# Fitting a minibinder to a phage connector protein

A proline sits at the start of a helix in the target, a phage gp6-like head-tail connector protein from the Terrabacteria group. Its ring belongs to a largely helical site that mixes nonpolar side chains with lysines and an arginine.

Target sequence: MSENMLEIVKKALLIPVTENYADEELLIHIASCRQLLITTGVPREVAESNSDPLVKALIIIFVKTNFGFKSDGTVRELPKSFDVLLRQLCLVPLASEVHGAPHE

Starting minibinder, 88 residues: SERRKRRVARALRKAGEDLIEKLGLSKEVAKDLREVTEILANAVLMLPDDEEVDDDDDFKEALIIVVTELAKMPPSKRAAQKKALAVQ

Co-folded model of the target and the binder:
Amino acid sequence: MSENMLEIVKKALLIPVTENYADEELLIHIASCRQLLITTGVPREVAESNSDPLVKALIIIFVKTNFGFKSDGTVRELPKSFDVLLRQLCLVPLASEVHGAPHE
Amino acid sequence: SERRKRRVARALRKAGEDLIEKLGLSKEVAKDLREVTEILANAVLMLPDDEEVDDDDDFKEALIIVVTELAKMPPSKRAAQKKALAVQ
Repeated sequence: MSENMLEIVKKALLIPVTENYADEELLIHIASCRQLLITTGVPREVAESNSDPLVKALIIIFVKTNFGFKSDGTVRELPKSFDVLLRQLCLVPLASEVHGAPHE
Repeated sequence: SERRKRRVARALRKAGEDLIEKLGLSKEVAKDLREVTEILANAVLMLPDDEEVDDDDDFKEALIIVVTELAKMPPSKRAAQKKALAVQ
């Protein structure tokens, strides 16, 4: 049985599955991250994956950065590791050929 | 600077191998972790000149997140993945 992305993110944030107060906010962040990937050039089928380890990492980092908005009004910036992972998903893997990976 | 980028890239590769060894990861999970580790390391080296990388803790945290997700693979996915590898 496939684990959905909301459950993955809640586990990463240490939010009990029975706690639903954050679900709507988390779903918005998950969708925003996937759209950012698509807009940046990640193929849609990859960006919508629940099993790709890079996509999982990107979504978790995105949510950890944006969830729980700081009360002092400051906007947190995504860490460099997010940008690096995102760029890697966007680039054609010319330097590295992954067996069974989509060409694009 | 490029020296700092190379230092972070080496730290990532070392951290990835240490995690694989420490956690006793399956061959399939270890392979995926090494691929992600290399992707991260190479991407750090390819950052634009105006991007500075001075904090390898950020990248190590990203790697730990990926390892955590790989280690959570259910047994049924492992069996299916093994069969798919044999066919493909």

Every structure and binding effect here was computed from modelled complexes, not measured.

In the starting model, the binder's third helix supplied much of the interface, assisted by helix 2 and the loop between them. Each mutant was made from, and compared with, the best design so far, called the incumbent.

## Helix 3 and its flanking loops

The first mutation, L70S, replaced a helix 3 leucine that rested against the target's Pro53. Introducing it gave a predicted improvement in binding, and this mutant became the incumbent. Ser70 still touched the proline. Elsewhere, binder Val66 gained contact with target Leu54 and Leu85, and binder Ala43 took over from Ile39 against target Gln88. The smaller side chain may have let the helix settle more snugly.

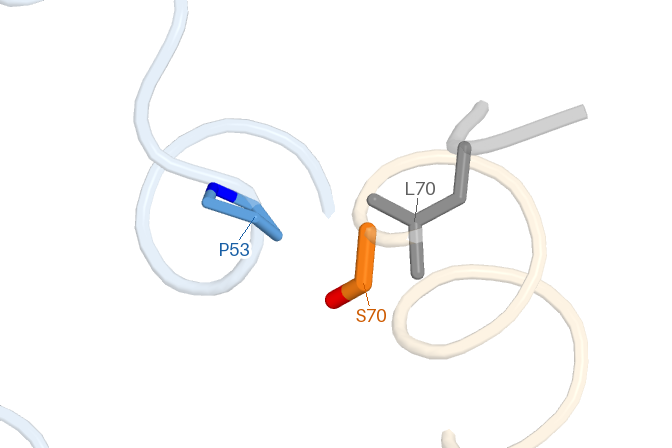
L70S beside target Pro53, with the old side chain in gray, the new one in orange and the target's residues in blue. These views use one predicted model apiece and draw its polar contacts as dashes; the text goes by what most predictions agree on, which may be fewer bonds.

L47F and D58A came together. In the binder, loop residue Leu47 had touched target Val84, while Asp58 had met target Pro79 and hydrogen-bonded to the backbone of Ser81. With this pair, the binder was predicted to hold the target far more loosely. No reliable pose emerged. Alanine cannot make that side-chain hydrogen bond, and phenylalanine may have crowded the loop, but neither mutation was tested alone.

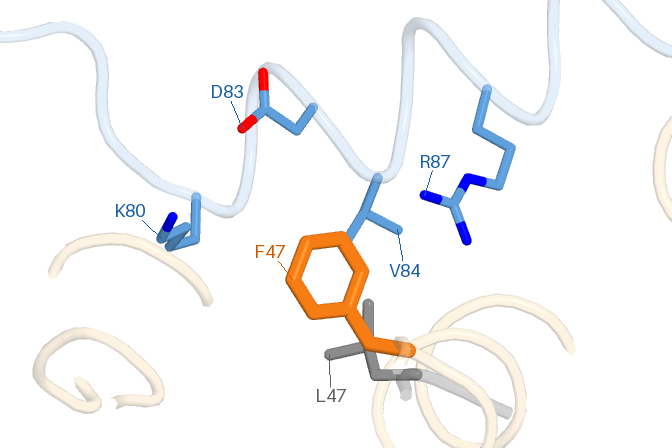
L47F with target Lys80, Asp83, Val84 and Arg87.

The next mutant combined I65D and M73L. Binder Ile65 had lain against target Ala57 and Ile60, and Met73, in the loop after helix 3, against target Pro53. On this prediction, the pair would make binding weaker. The binder could not be placed with confidence. Pressing a charge onto a nonpolar patch was a plausible cause, although this mutant could not separate the two mutations.

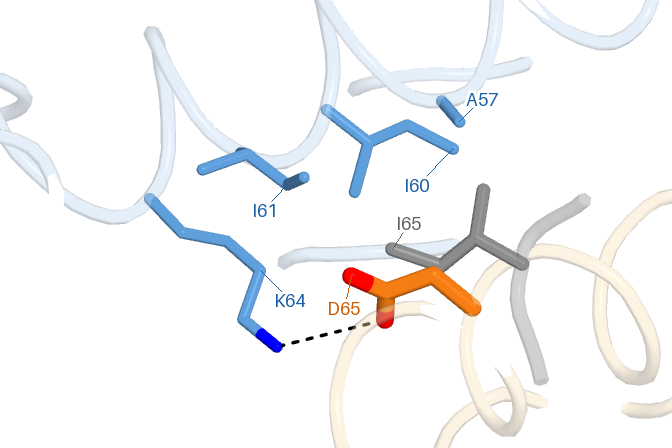
I65D with target Ala57, Ile60, Ile61 and Lys64.

I65E changed only the isoleucine facing target Ala57 and Ile60. It was a large loss for predicted binding, and left the pose uncertain. A carboxylate there would have to shed water to lie against hydrocarbon, a cost that could account for both the glutamate and the aspartate results.

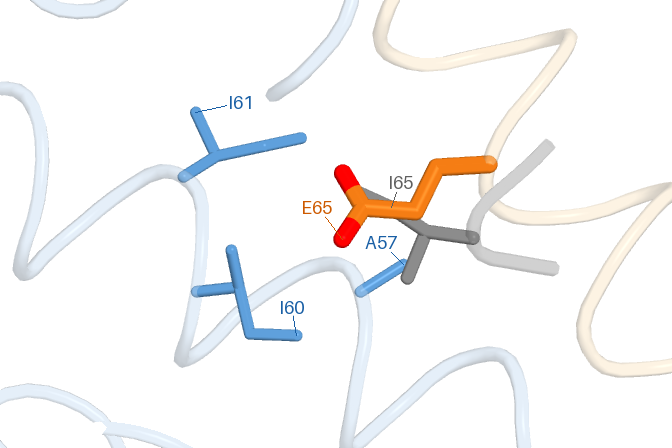
I65E with target Ala57, Ile60 and Ile61.

## Where helices 3 and 4 meet the target

A84I enlarged a helix 4 alanine that touched target Val92. Introducing it produced essentially no shift in predicted binding, so the incumbent stayed. Isoleucine met the same valine and found no new partner, suggesting that the extra bulk was tolerated but of little use.

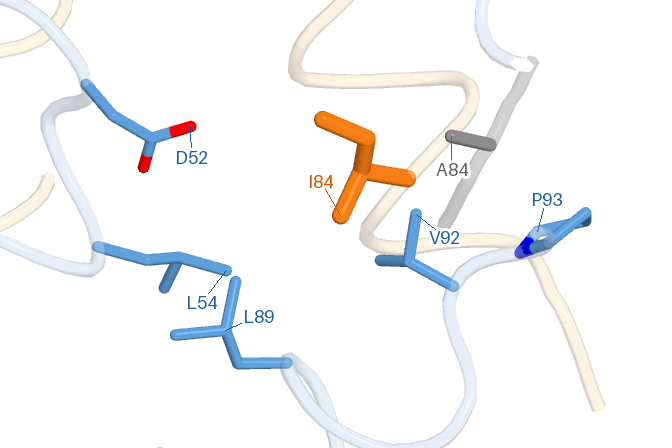
A84I with target Asp52, Leu54, Leu89, Val92 and Pro93.

E61L replaced the helix 3 glutamate that formed a salt bridge with target Lys64. This mutant was predicted to bind more loosely. Its new contacts could not be read reliably, but leucine cannot pair with a positive charge, so the missing bridge was the likely cost.

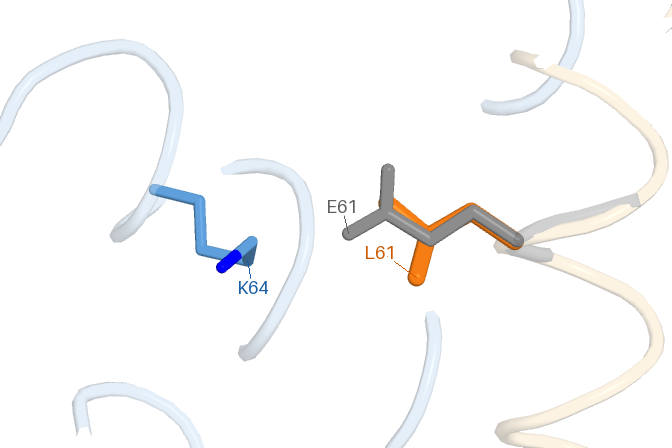
E61L beside target Lys64.

F59T and K77V were tried as a pair. Binder Phe59 had nestled against target Lys80, Ser81 and Val84, whereas Lys77 in helix 4 only grazed target Ser51. By the prediction, these mutations would make binding much weaker, and no trustworthy pose resulted. Threonine covers far less surface than an aromatic ring, making F59T the likelier cause, though that was not isolated.

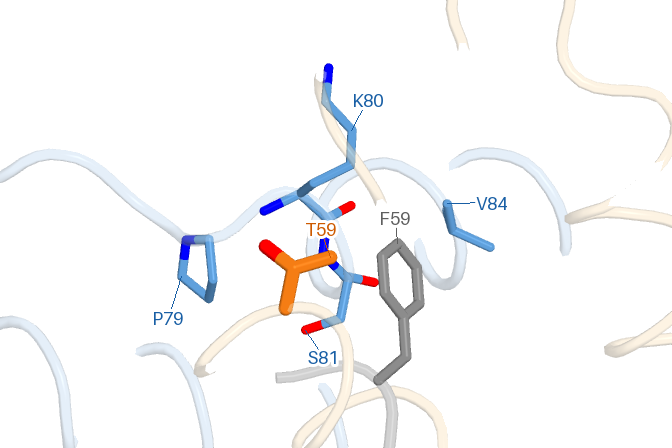
F59T, with the mutant laid onto the earlier design's pose, near target Pro79, Lys80, Ser81 and Val84.

I65E then returned alongside S70L, which restored the starting leucine. Binder Ile65 had contacted target Ala57 and Ile60, and Ser70 had contacted target Pro53. The combination was a large loss for modelled binding, with no dependable placement of the binder. Since I65E alone had also fared very badly, this said little about position 70, except that leucine did not rescue the glutamate.

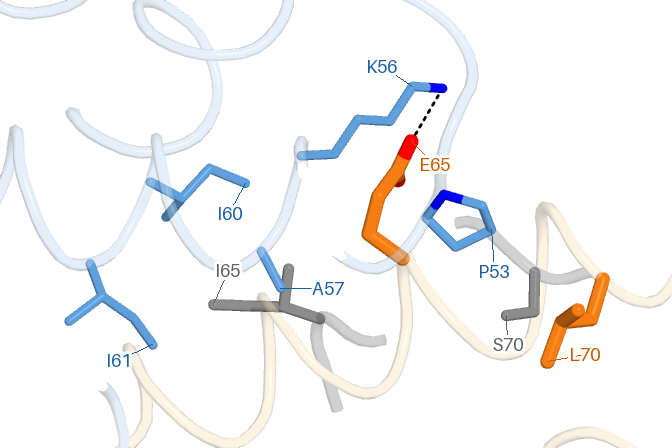
I65E and S70L with target Pro53, Lys56, Ala57, Ile60 and Ile61.

Q81I altered a helix 4 glutamine that leaned on target Pro53. Introducing it brought a decline in predicted binding. The pose was too uncertain to show why. Isoleucine branches close to the backbone and may have been the wrong shape to reach the proline.

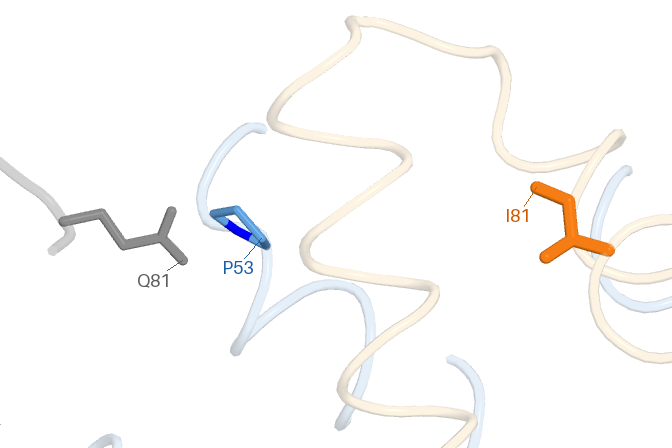
Q81I, with the mutant laid onto the earlier design's pose, near target Pro53.

## The surfaces around target Pro53 and Leu85

M73L now appeared alone, replacing the loop methionine that touched target Pro53. This binder was predicted to hold the target far more tightly, and it became the incumbent. Leu73 kept the proline contact, while binder Gln81 largely withdrew from it. Leucine is less flexible than methionine and may have fitted the ring at a lower cost, although the contacts did not explain so large a gain. The result also pointed to I65D as the harmful member of the earlier pair.

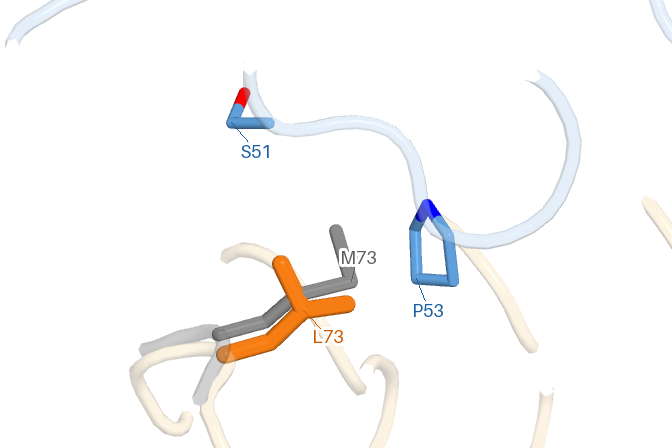
M73L with target Ser51 and Pro53.

L40F replaced a helix 2 leucine that only brushed target Leu85. On this prediction, the mutation would make binding weaker. Phe40 lay against both Val84 and Leu85 of the target, so broader contact did not mean a better design. The ring may have been too bulky, but the contacts themselves gave no explanation.

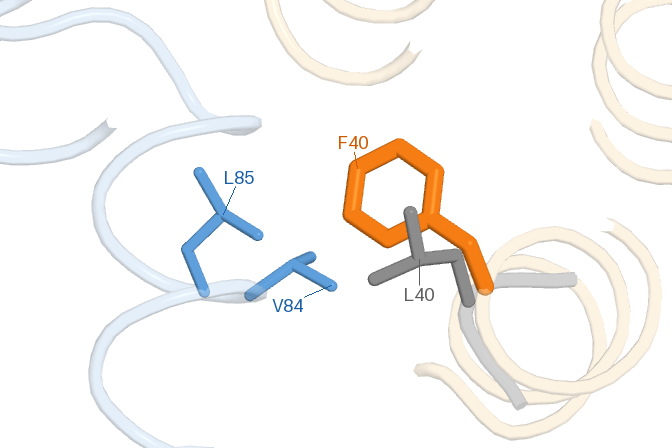
L40F with target Val84 and Leu85.

V67L and Q81F came next. Binder Val67 had no steady contact with the target, and Gln81 by now only skimmed target Pro53. The pair was a gain for predicted binding, and both were carried forward. Phe81 lay against target Pro53 and Leu54, and the binder's own Leu85 also reached Leu54, while Leu67 still had no steady partner. A broad ring may have covered this nonpolar patch where isoleucine could not, though an indirect contribution from V67L remained possible.

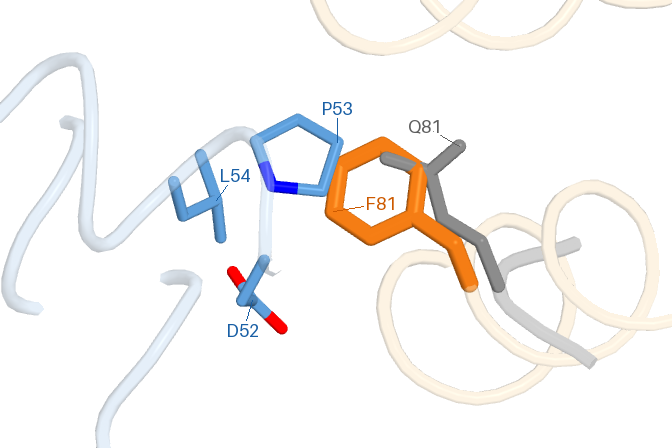
Q81F with target Asp52, Pro53 and Leu54.

## The periphery and the Pro53–Lys56 stretch of the target

V87A trimmed a valine near the binder's C-terminus that had no lasting contact with the target. It was predicted to be about binding-neutral and was not kept. Alanine made no lasting contact either, as expected for a position outside the interface.

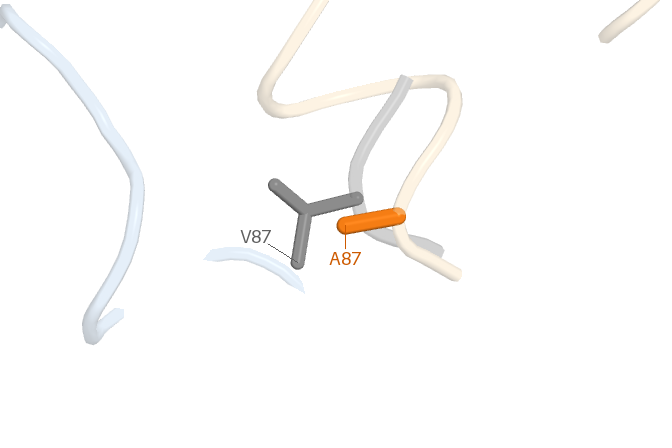
V87A, with no target residue close enough to be drawn.

L73Q put a polar amide in place of the loop leucine on target Pro53. Introducing it gave a decline in computed binding. Gln73 still touched the proline and added a hydrogen bond to the backbone of target Ser51, while binder Leu47 lost contact with target Lys80. The new bond may simply have replaced one to water. Leucine had now outperformed both methionine and glutamine, suggesting a preference for a compact, nonpolar side chain.

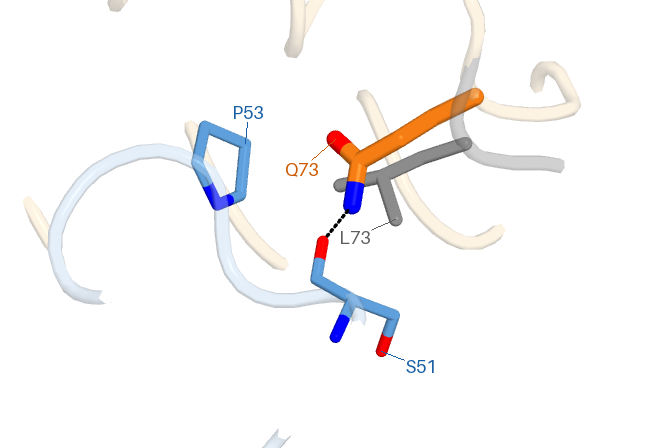
L73Q with target Ser51 and Pro53.

E69F replaced a helix 3 glutamate that lay along target Pro53 and Lys56 and formed a salt bridge with the lysine. The mutant was predicted to bind far more loosely. Phe69 touched target Lys56 and Ile60 in a shifted pose, and binder Leu47 parted from target Lys80. The charge pair had probably helped hold the helix in register, which an aromatic ring could not do.

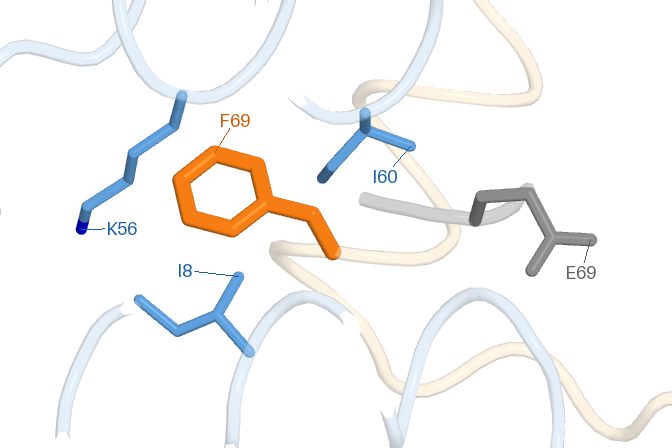
E69F, with the old binder laid onto the new pose, near target Ile8, Lys56 and Ile60.

E2R and K77Q changed residues in helices 1 and 4, neither in steady contact with the target. On this prediction, they would make binding stronger, and both joined the incumbent. The new side chains made no steady contact either, but binder Glu51 gained a salt bridge with target Arg87, and binder Asp58 a backbone hydrogen bond to target Ser81. The effect was presumably indirect, perhaps through redistributed charge, and could not be assigned to either mutation.

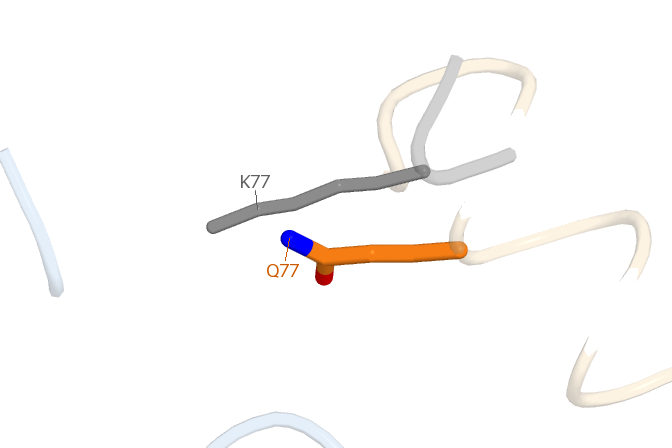
K77Q, with no target residue close enough to be drawn.

L63V and E69P both fell in helix 3. Binder Leu63 had no consistent target partner, while Glu69 touched target Pro53 and paired with Lys56. Together they were a large loss for predicted binding, and the pose was unresolved. Proline removes the charge, as phenylalanine had, and also tends to break helices. Either effect could have mattered, as could L63V disturbing the binder's fold.

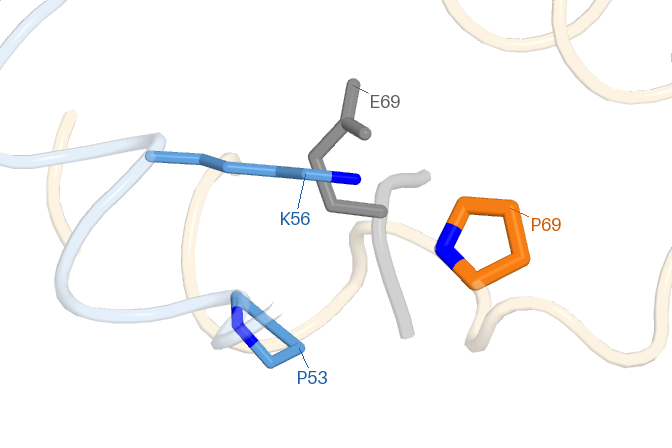
E69P, with the mutant laid onto the earlier design's pose, near target Pro53 and Lys56.

## The interface as a whole

The best design carried E2R, V67L, L70S, M73L, K77Q and Q81F. Its predicted binding was far better than that of the starting design, and its interface was modelled with confidence.

Final sequence: SRRRKRRVARALRKAGEDLIEKLGLSKEVAKDLREVTEILANAVLMLPDDEEVDDDDDFKEALIIVLTESAKLPPSQRAAFKKALAVQ

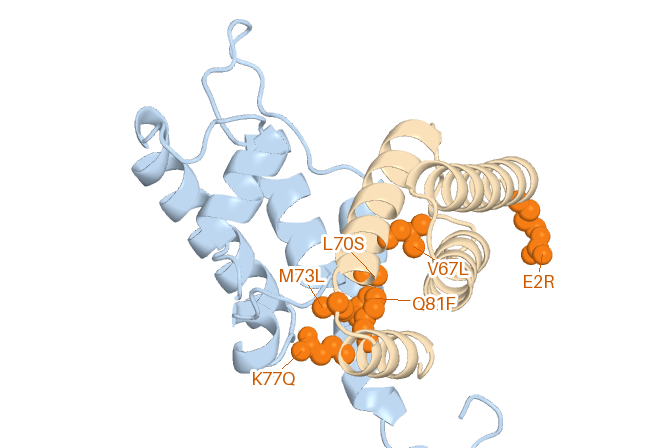
The whole final complex, with the target in pale blue, the binder in pale orange and the side chains that differ from the start as orange spheres.

The predictions favored a helix 3 that combined nonpolar packing with acidic partners for the target's lysines. Binder Phe59 covered target Lys80, Ser81 and Val84, binder Ile65 met target Ala57 and Ile60, and binder Val66 met target Leu85. Around them, the binder's Glu61 paired with target Lys64, its Glu69 with Lys56, and its loop residue Glu51 with Lys80 and Arg87. Binder Leu40, Ala43, Leu47 and Asp58 added contacts along the target from Pro79 to Gln88.

Near target Pro53 and Leu54, the predictions favored serine over leucine at binder position 70, leucine at 73 and, with its partner mutation unseparated, phenylalanine at 81. They disfavored an acid at 65, nonpolar replacements for the glutamates at 61 and 69, glutamine at 73, isoleucine at 81 and phenylalanine at 40. On the weaker evidence of paired mutations, they also favored leaving binder Leu47, Asp58 and Phe59 as they were.